# A nanobody against a stage 0 sporulation protein A homolog

The target is a homolog of stage 0 sporulation protein A, and the sequence used here may represent a single domain. Its binding site combines a helix, bearing both hydrophobic and charged side chains, with neighboring loops and strands.

Target sequence: MGELKFVVVDDAVFMRTLIKRMIEENINYHVVGEGANGREAIEQAKRNQPDIMTLDITMPEMDGIMAIKEILEVSPATKIIMVSAMGQQAMVIDAIKMGAKDFIVKPFDKTRVQQAIENVINL

Starting nanobody (VHH) sequence: QLQLVESGGGLVQAGGSLRLSCTASGSTDDMGWFRQGPGKEREFVAYILVSSGSTYYADSVKGRFTISRDNAKNTLYLQMNSLKSEDTAVYYCAVGRYPESRHYEVWGKGTRVTVSS

The two are predicted to dock like this:
């Protein structure tokens, strides 16, 4: 199984760092970019063409849902995993309809992150 | 408005120990320590998930540092043993809260640790 490239997008430095560490516990997974809003998510998708992007829903300027279509336009092979807070079920449903492949609800642990990656890796 | 107060920093000889504390003014969902050395970017040190007690550590501190929490006091601790000069940094407490449809993160002002050789 080959190496995978990730982009992590969340406006919170604490959460971005945590997700990155949980991903990189697998030596074959590499976080190649980070973003703090939906515009940066699109820029990172264009620049890095990641295999997987973790994308927070609520962010300043441009939220994650608004960015999904454009991310997939500039990086069609990217699998998007939404990161949501509890109570955002309607927004998660919208994200899935727009092309996101799975979601994670905050707060979470490493096991949930790895499971979400495994769920989307073969799509 | 959640507030964080760090304490416990100071000057210590290489090989020594310090215990950092961080008290939160309200409930938190997860907590962690970060640090910033002279001329360096802020880096991750340790993390604890409040609900399960699961912990994570940066490779550079594994086996030397222990993160823990007192739920009753909303206080996070970092026990730092076998300190090295490379551990010299300002140490920041950070917490996350995940109410319904939003995320808040809050940072403390930091506490300075200086490790002399």

All structures and outcomes are computed rather than measured, reflecting how a structure prediction model rates each interface. Each mutant is built on the running best, initially the starting nanobody, and compared with it. Numbering is sequential along each chain rather than by an antibody scheme, and every replacement is in the binder.

## Facing the target loops

The first mutant carries tyrosine in place of Ser101 and tryptophan in place of His103. Ser101 makes backbone hydrogen bonds to target Thr58 and Gln88, while His103 rests against target Ala12. The pair ranks worse, and the model cannot place the binder with confidence. The larger rings may crowd these loops, though neither can be singled out.

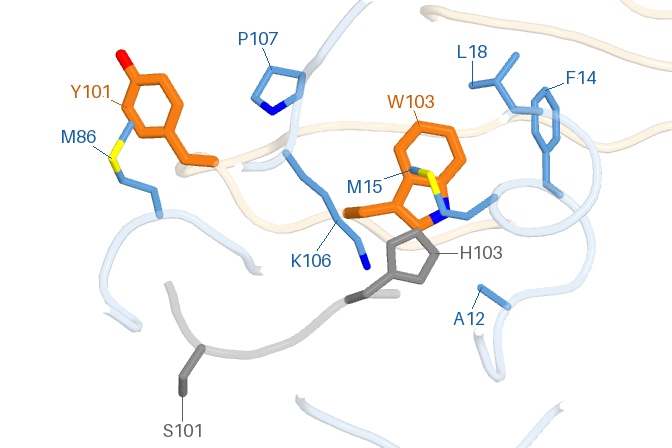
Tyrosine in place of Ser101 and tryptophan in place of His103 near target Ala12, Met86 and Lys106, with old side chains gray, new ones orange and target residues blue. The close-ups each come from a single predicted structure, whose polar contacts are dashed; only those that persist from model to model count as bonds in the text.

Next comes aspartate in place of Leu49, which lies against target Asp109. Predicted affinity falls. No reliable pose emerges, but repulsion between neighboring carboxylates is a plausible cause.

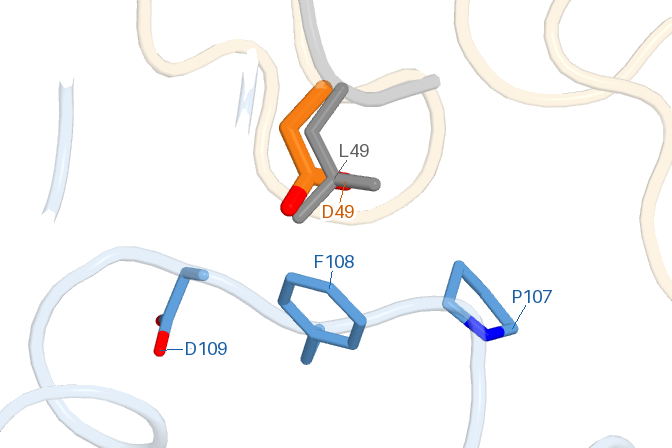
Aspartate in place of Leu49, laid onto the earlier pose beside target Pro107, Phe108 and Asp109.

Another mutant combines tyrosine in place of Leu49, the neighbor of target Asp109, with valine in place of Glu100, which grazes target Ala85, Met86 and Gln88. This combination is expected to hurt. Its pose is uncertain; position 49 may prefer a moderately sized aliphatic group, although this mutant does not separate the two replacements.

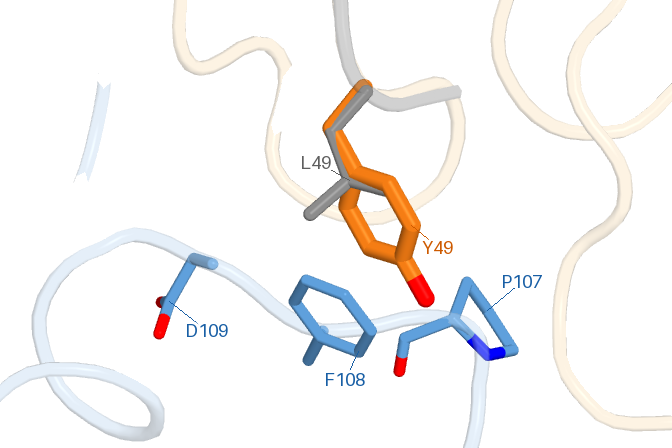
Tyrosine in place of Leu49, laid onto the earlier pose beside target Pro107, Phe108 and Asp109.

## Along the target helix

Serine in place of Tyr56 removes a ring that contacts target Met22, Glu25 and Lys110 and hydrogen-bonds to that glutamate. Predicted affinity rises sharply, and the mutant becomes the running best. Ser56 hydrogen-bonds to target Arg21, binder Tyr47 also reaches that arginine, and binder Leu49 meets target Met22. A small polar side chain probably lets its neighbors settle closer to the helix.

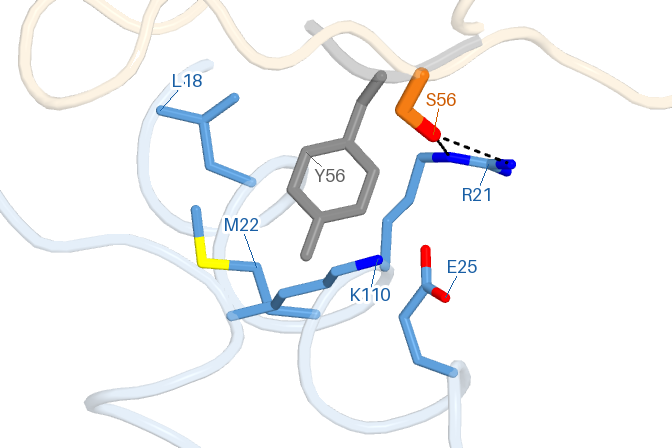
Serine in place of Tyr56, near target Arg21, Met22, Glu25 and Lys110.

Tyrosine in place of Gly96 adds a side chain at a position that brushes target Phe14. The mutant ranks better, so Tyr96 joins Ser56 in the running best. The ring lies against target Ala12, Phe14 and Met15 and hydrogen-bonds to target Lys106. It likely covers nonpolar surface that glycine leaves open.

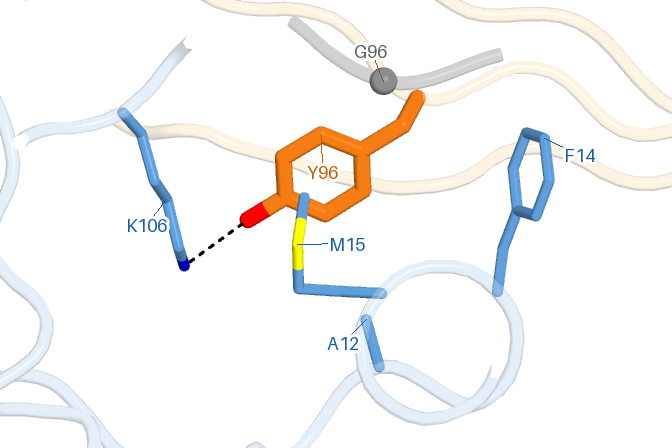
Tyrosine in place of Gly96, among target Ala12, Phe14, Met15 and Lys106.

The next mutant has isoleucine in place of Tyr47 and phenylalanine in place of Glu105. Tyr47 spans target Phe14, Leu18 and Arg21; Glu105 touches target Ala12 and Val13 and hydrogen-bonds to the backbone of target Val13 and Phe14. Together the replacements are predicted to impair binding severely, and no dependable pose results. A carboxylate suits the exposed backbone amides at the start of a helix, and phenylalanine cannot make those bonds, but losing the tyrosine may also matter.

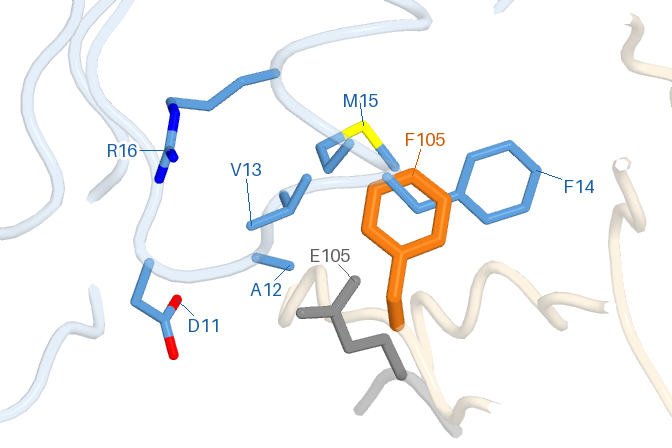
Phenylalanine in place of Glu105, laid onto the earlier pose near target Ala12, Val13 and Phe14.

## The helix and its flanking loops

Glycine in place of Ser51 trims a residue in marginal contact with target Phe108 and Asp109. Predicted affinity is about unchanged, and the running best keeps serine. Glycine makes no consistent target contact, and the serine side chain seems to contribute little.

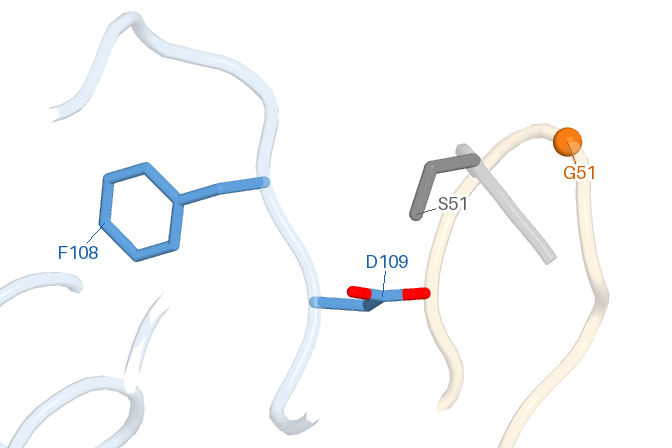
Glycine in place of Ser51, near target Phe108 and Asp109.

Isoleucine in place of Tyr47 is now paired with tryptophan in place of His103. In the running best, the tyrosine covers target Phe14, Leu18 and Arg21, and the histidine meets target Ala85 and Lys106. This mutant ranks far worse. Trp103 keeps both partners and adds target Ser84, but Ile47 loses target Arg21, and binder Asp30 leaves target Leu18. Thinner coverage of the helix could explain the drop, as could the bulk of tryptophan.

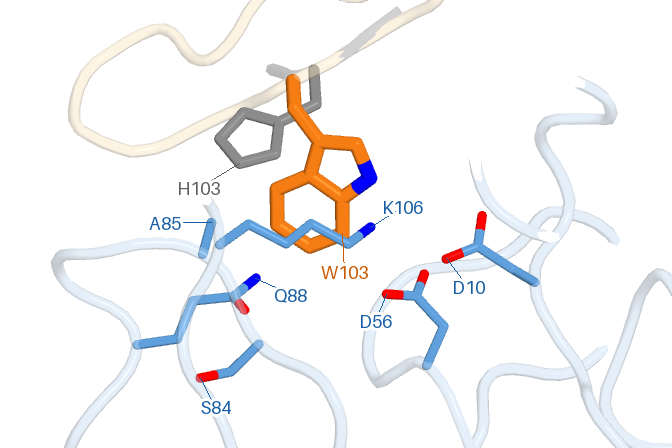
Tryptophan in place of His103, near target Ser84, Ala85 and Lys106.

## Around target Phe14 and Met15

Tyrosine in place of Asp30 comes with tyrosine in place of Glu105. Asp30 touches target Phe14 and Leu18, while Glu105 bonds to the backbone at the start of the target helix. Predicted affinity falls steeply, and the pose is unresolved. Crowding at position 30, lost hydrogen bonds at position 105, or both may be responsible.

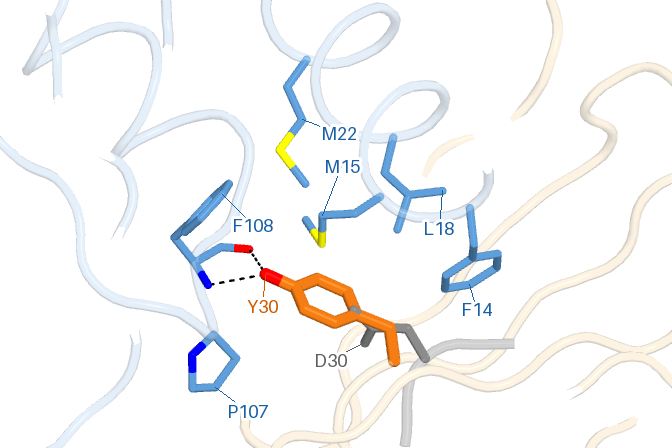
Tyrosine in place of Asp30, near target Phe14, Met15 and Leu18.

Methionine in place of Asp30 changes the same neighbor of target Phe14 and Leu18 on its own. It is expected to hurt greatly. Met30 keeps both contacts and adds target Met15, yet binder Tyr47 loses target Arg21, and binder Leu49 loses target Leu18 and Met22. The longer side chain may shift the binder, gaining a local contact at the expense of packing farther along the helix.

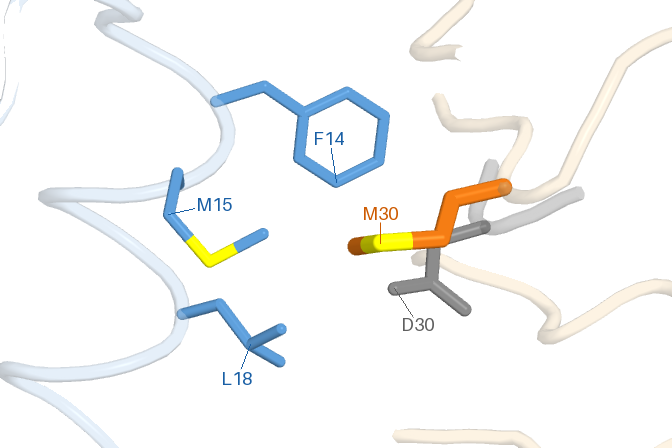
Methionine in place of Asp30, beside target Phe14, Met15 and Leu18.

Lysine in place of Gly32 alters a position that lightly touches target Phe14. The mutant ranks far worse and cannot be positioned reliably. There is probably no room for a long, charged side chain beside the target's ring.

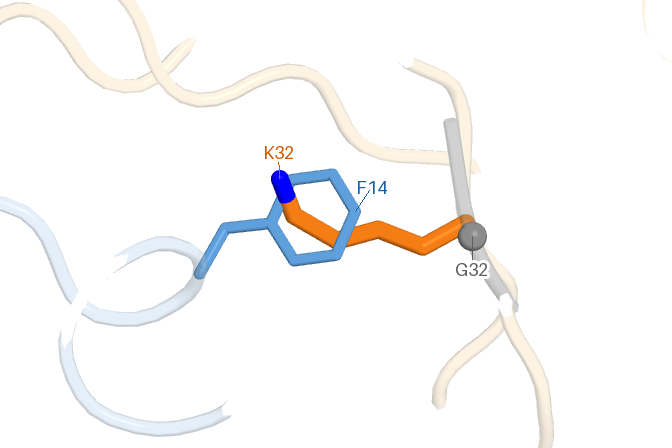
Lysine in place of Gly32, laid onto the earlier pose beside target Phe14.

## Between the helix and target Lys106

Leucine in place of Tyr98 exchanges a ring that bridges target Met15, Lys106 and Pro107. The replacement is predicted to impair binding greatly. Leu98 retains the loop contacts but misses target Met15, and binder Ala94 parts from target Phe14. Leucine apparently lacks the reach to join loop and helix.

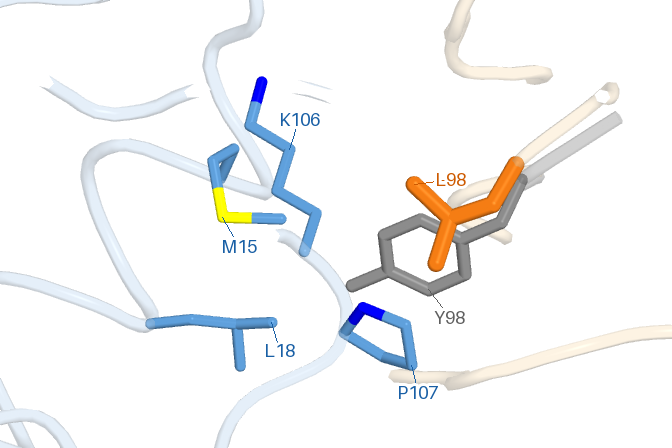
Leucine in place of Tyr98, near target Met15, Lys106 and Pro107.

The following mutant has arginine in place of Tyr96 and glutamine in place of Glu105. Tyr96 covers target Ala12, Phe14 and Met15 and bonds to target Lys106; Glu105 engages the backbone of target Val13 and Phe14. Predicted affinity falls a long way, with no trustworthy pose. Arginine would bring positive charge to a nonpolar patch beside a lysine, and glutamine would remove a charge suited to the start of the helix, so either could contribute.

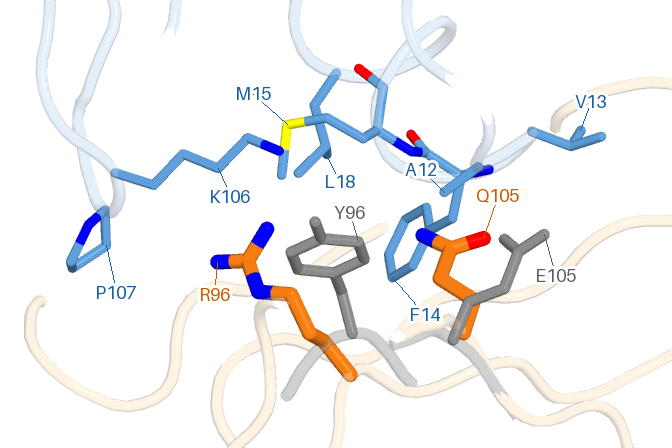
Arginine in place of Tyr96 and glutamine in place of Glu105, laid onto the earlier pose near target Val13, Phe14, Met15 and Lys106.

Serine in place of Tyr98 returns to the bridge across target Met15, Lys106 and Pro107. It ranks far worse. Ser98 merely skims target Ala85 and Lys106, and binder Ala94 again loses target Phe14. Taken with the leucine result, this suggests that the position needs a large aromatic side chain.

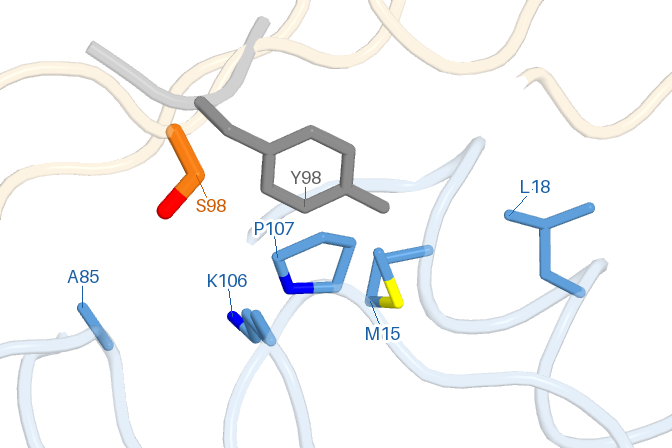
Serine in place of Tyr98, near target Met15, Ala85, Lys106 and Pro107.

Leucine in place of Tyr96 removes the ring over target Ala12, Phe14 and Met15, along with its hydrogen bond to target Lys106. The mutant ranks about the same, and the running best retains tyrosine. Leu96 contacts target Phe14, Met15 and Leu18, while binder His103 gains a hydrogen bond to target Asp10. Nonpolar bulk seems to matter more here than the ring or its hydroxyl.

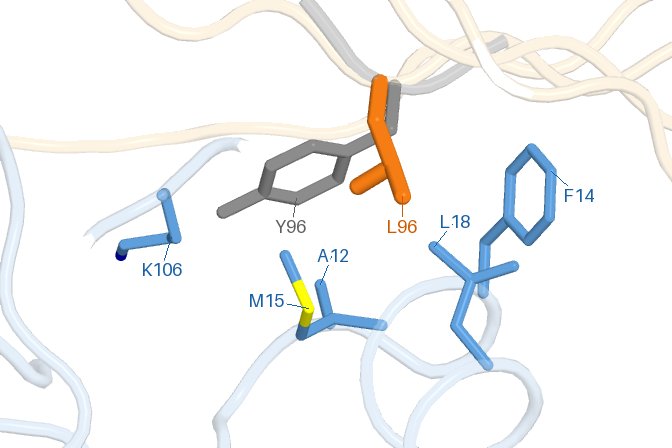
Leucine in place of Tyr96, near target Phe14, Met15, Leu18 and Lys106.

Leucine in place of Tyr98 now accompanies glutamine in place of Glu105. The tyrosine lies across target Met15, Lys106 and Pro107, and the glutamate bonds to the backbone of target Val13 and Phe14. The combination is expected to hurt badly, and its placement is uncertain. Leucine alone already ranks far worse, so glutamine's share cannot be judged.

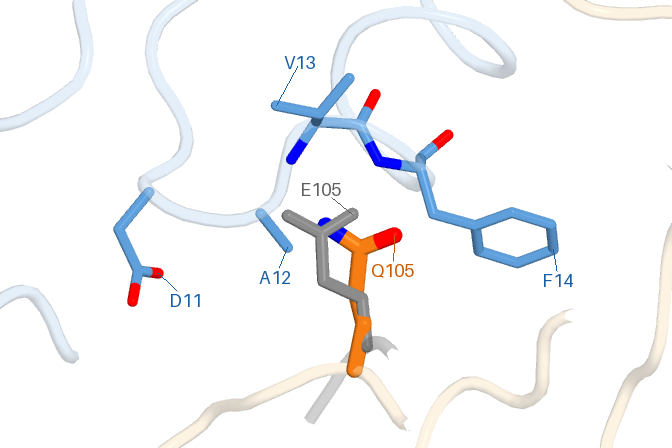
Glutamine in place of Glu105, near target Asp11, Ala12, Val13 and Phe14.

## The helix ends and the loop at target Met86

Asparagine in place of Ser56 is combined with methionine in place of Tyr96. The serine hydrogen-bonds to target Arg21, and the tyrosine contacts target Ala12, Phe14, Met15 and Lys106. The pair is expected to help, and both enter the running best. Asn56 rests against target Arg21 and hydrogen-bonds to both it and target Glu25. Met96 preserves the nonpolar contacts, while binder His103 now bonds to target Asp10 and Lys106. An amide that both donates and accepts hydrogen bonds may suit the charged pair, and flexible methionine may fit its patch well, but their contributions cannot be separated.

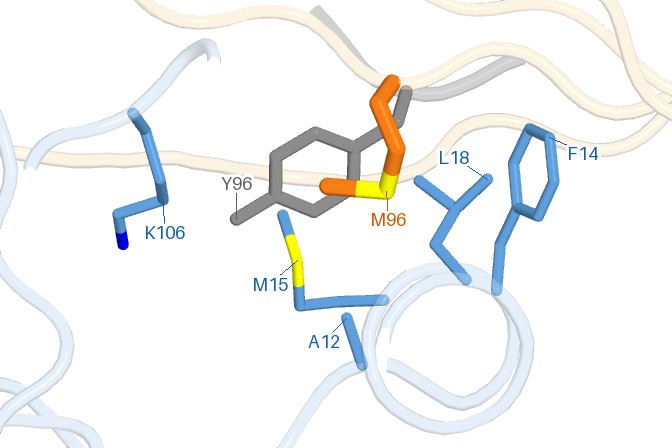
Methionine in place of Tyr96, near target Ala12, Phe14, Met15 and Lys106.

Valine in place of Glu100 changes a residue in glancing contact with target Met86 and Gly87. Predicted affinity holds roughly steady, and the running best keeps glutamate. Val100 settles against target Met86, but this contact is probably too peripheral to matter much.

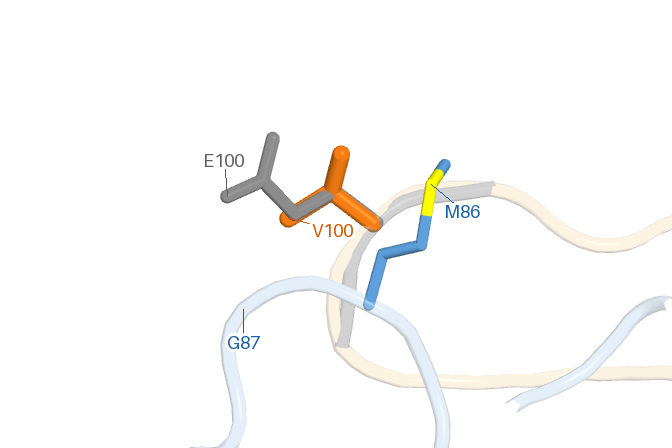
Valine in place of Glu100, beside target Met86 and Gly87.

## The whole interface

The overall best design differs from the start by asparagine in place of Tyr56 and methionine in place of Gly96. It ranks far better than the starting nanobody, and its interface is predicted with confidence.

Final nanobody sequence: QLQLVESGGGLVQAGGSLRLSCTASGSTDDMGWFRQGPGKEREFVAYILVSSGSTNYADSVKGRFTISRDNAKNTLYLQMNSLKSEDTAVYYCAVMRYPESRHYEVWGKGTRVTVSS

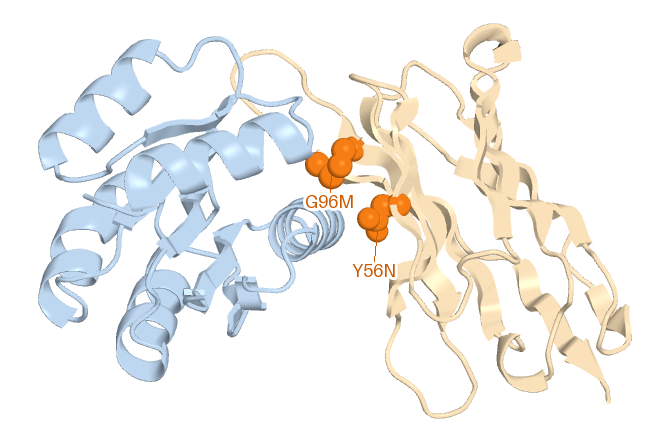
The final complex, with the target pale blue, the binder pale orange and the side chains of binder Asn56 and Met96 as orange spheres.

The predictions favor a binder that covers target Phe14, Met15 and Leu18 with nonpolar and aromatic side chains. Methionine, leucine or tyrosine suits binder position 96, whereas position 98 appears to need tyrosine's reach from helix to loop. Binder Phe34, Phe44, Tyr47 and Leu49 extend the packing along the helix.

Around this patch, the predictions favor well-placed polar groups on the binder: serine or asparagine at position 56 facing target Arg21, His103 meeting target Asp10 and Lys106, and Glu105 at the start of the helix. The case for keeping binder Tyr47, His103 and Glu105 is less certain, since none is replaced alone.

The predictions argue against longer side chains at binder positions 30 and 32, tyrosine at 56, a smaller residue at 98, and a negative charge at 49 beside target Asp109. Binder positions 51 and 100 appear to tolerate the replacements tried, with little to gain.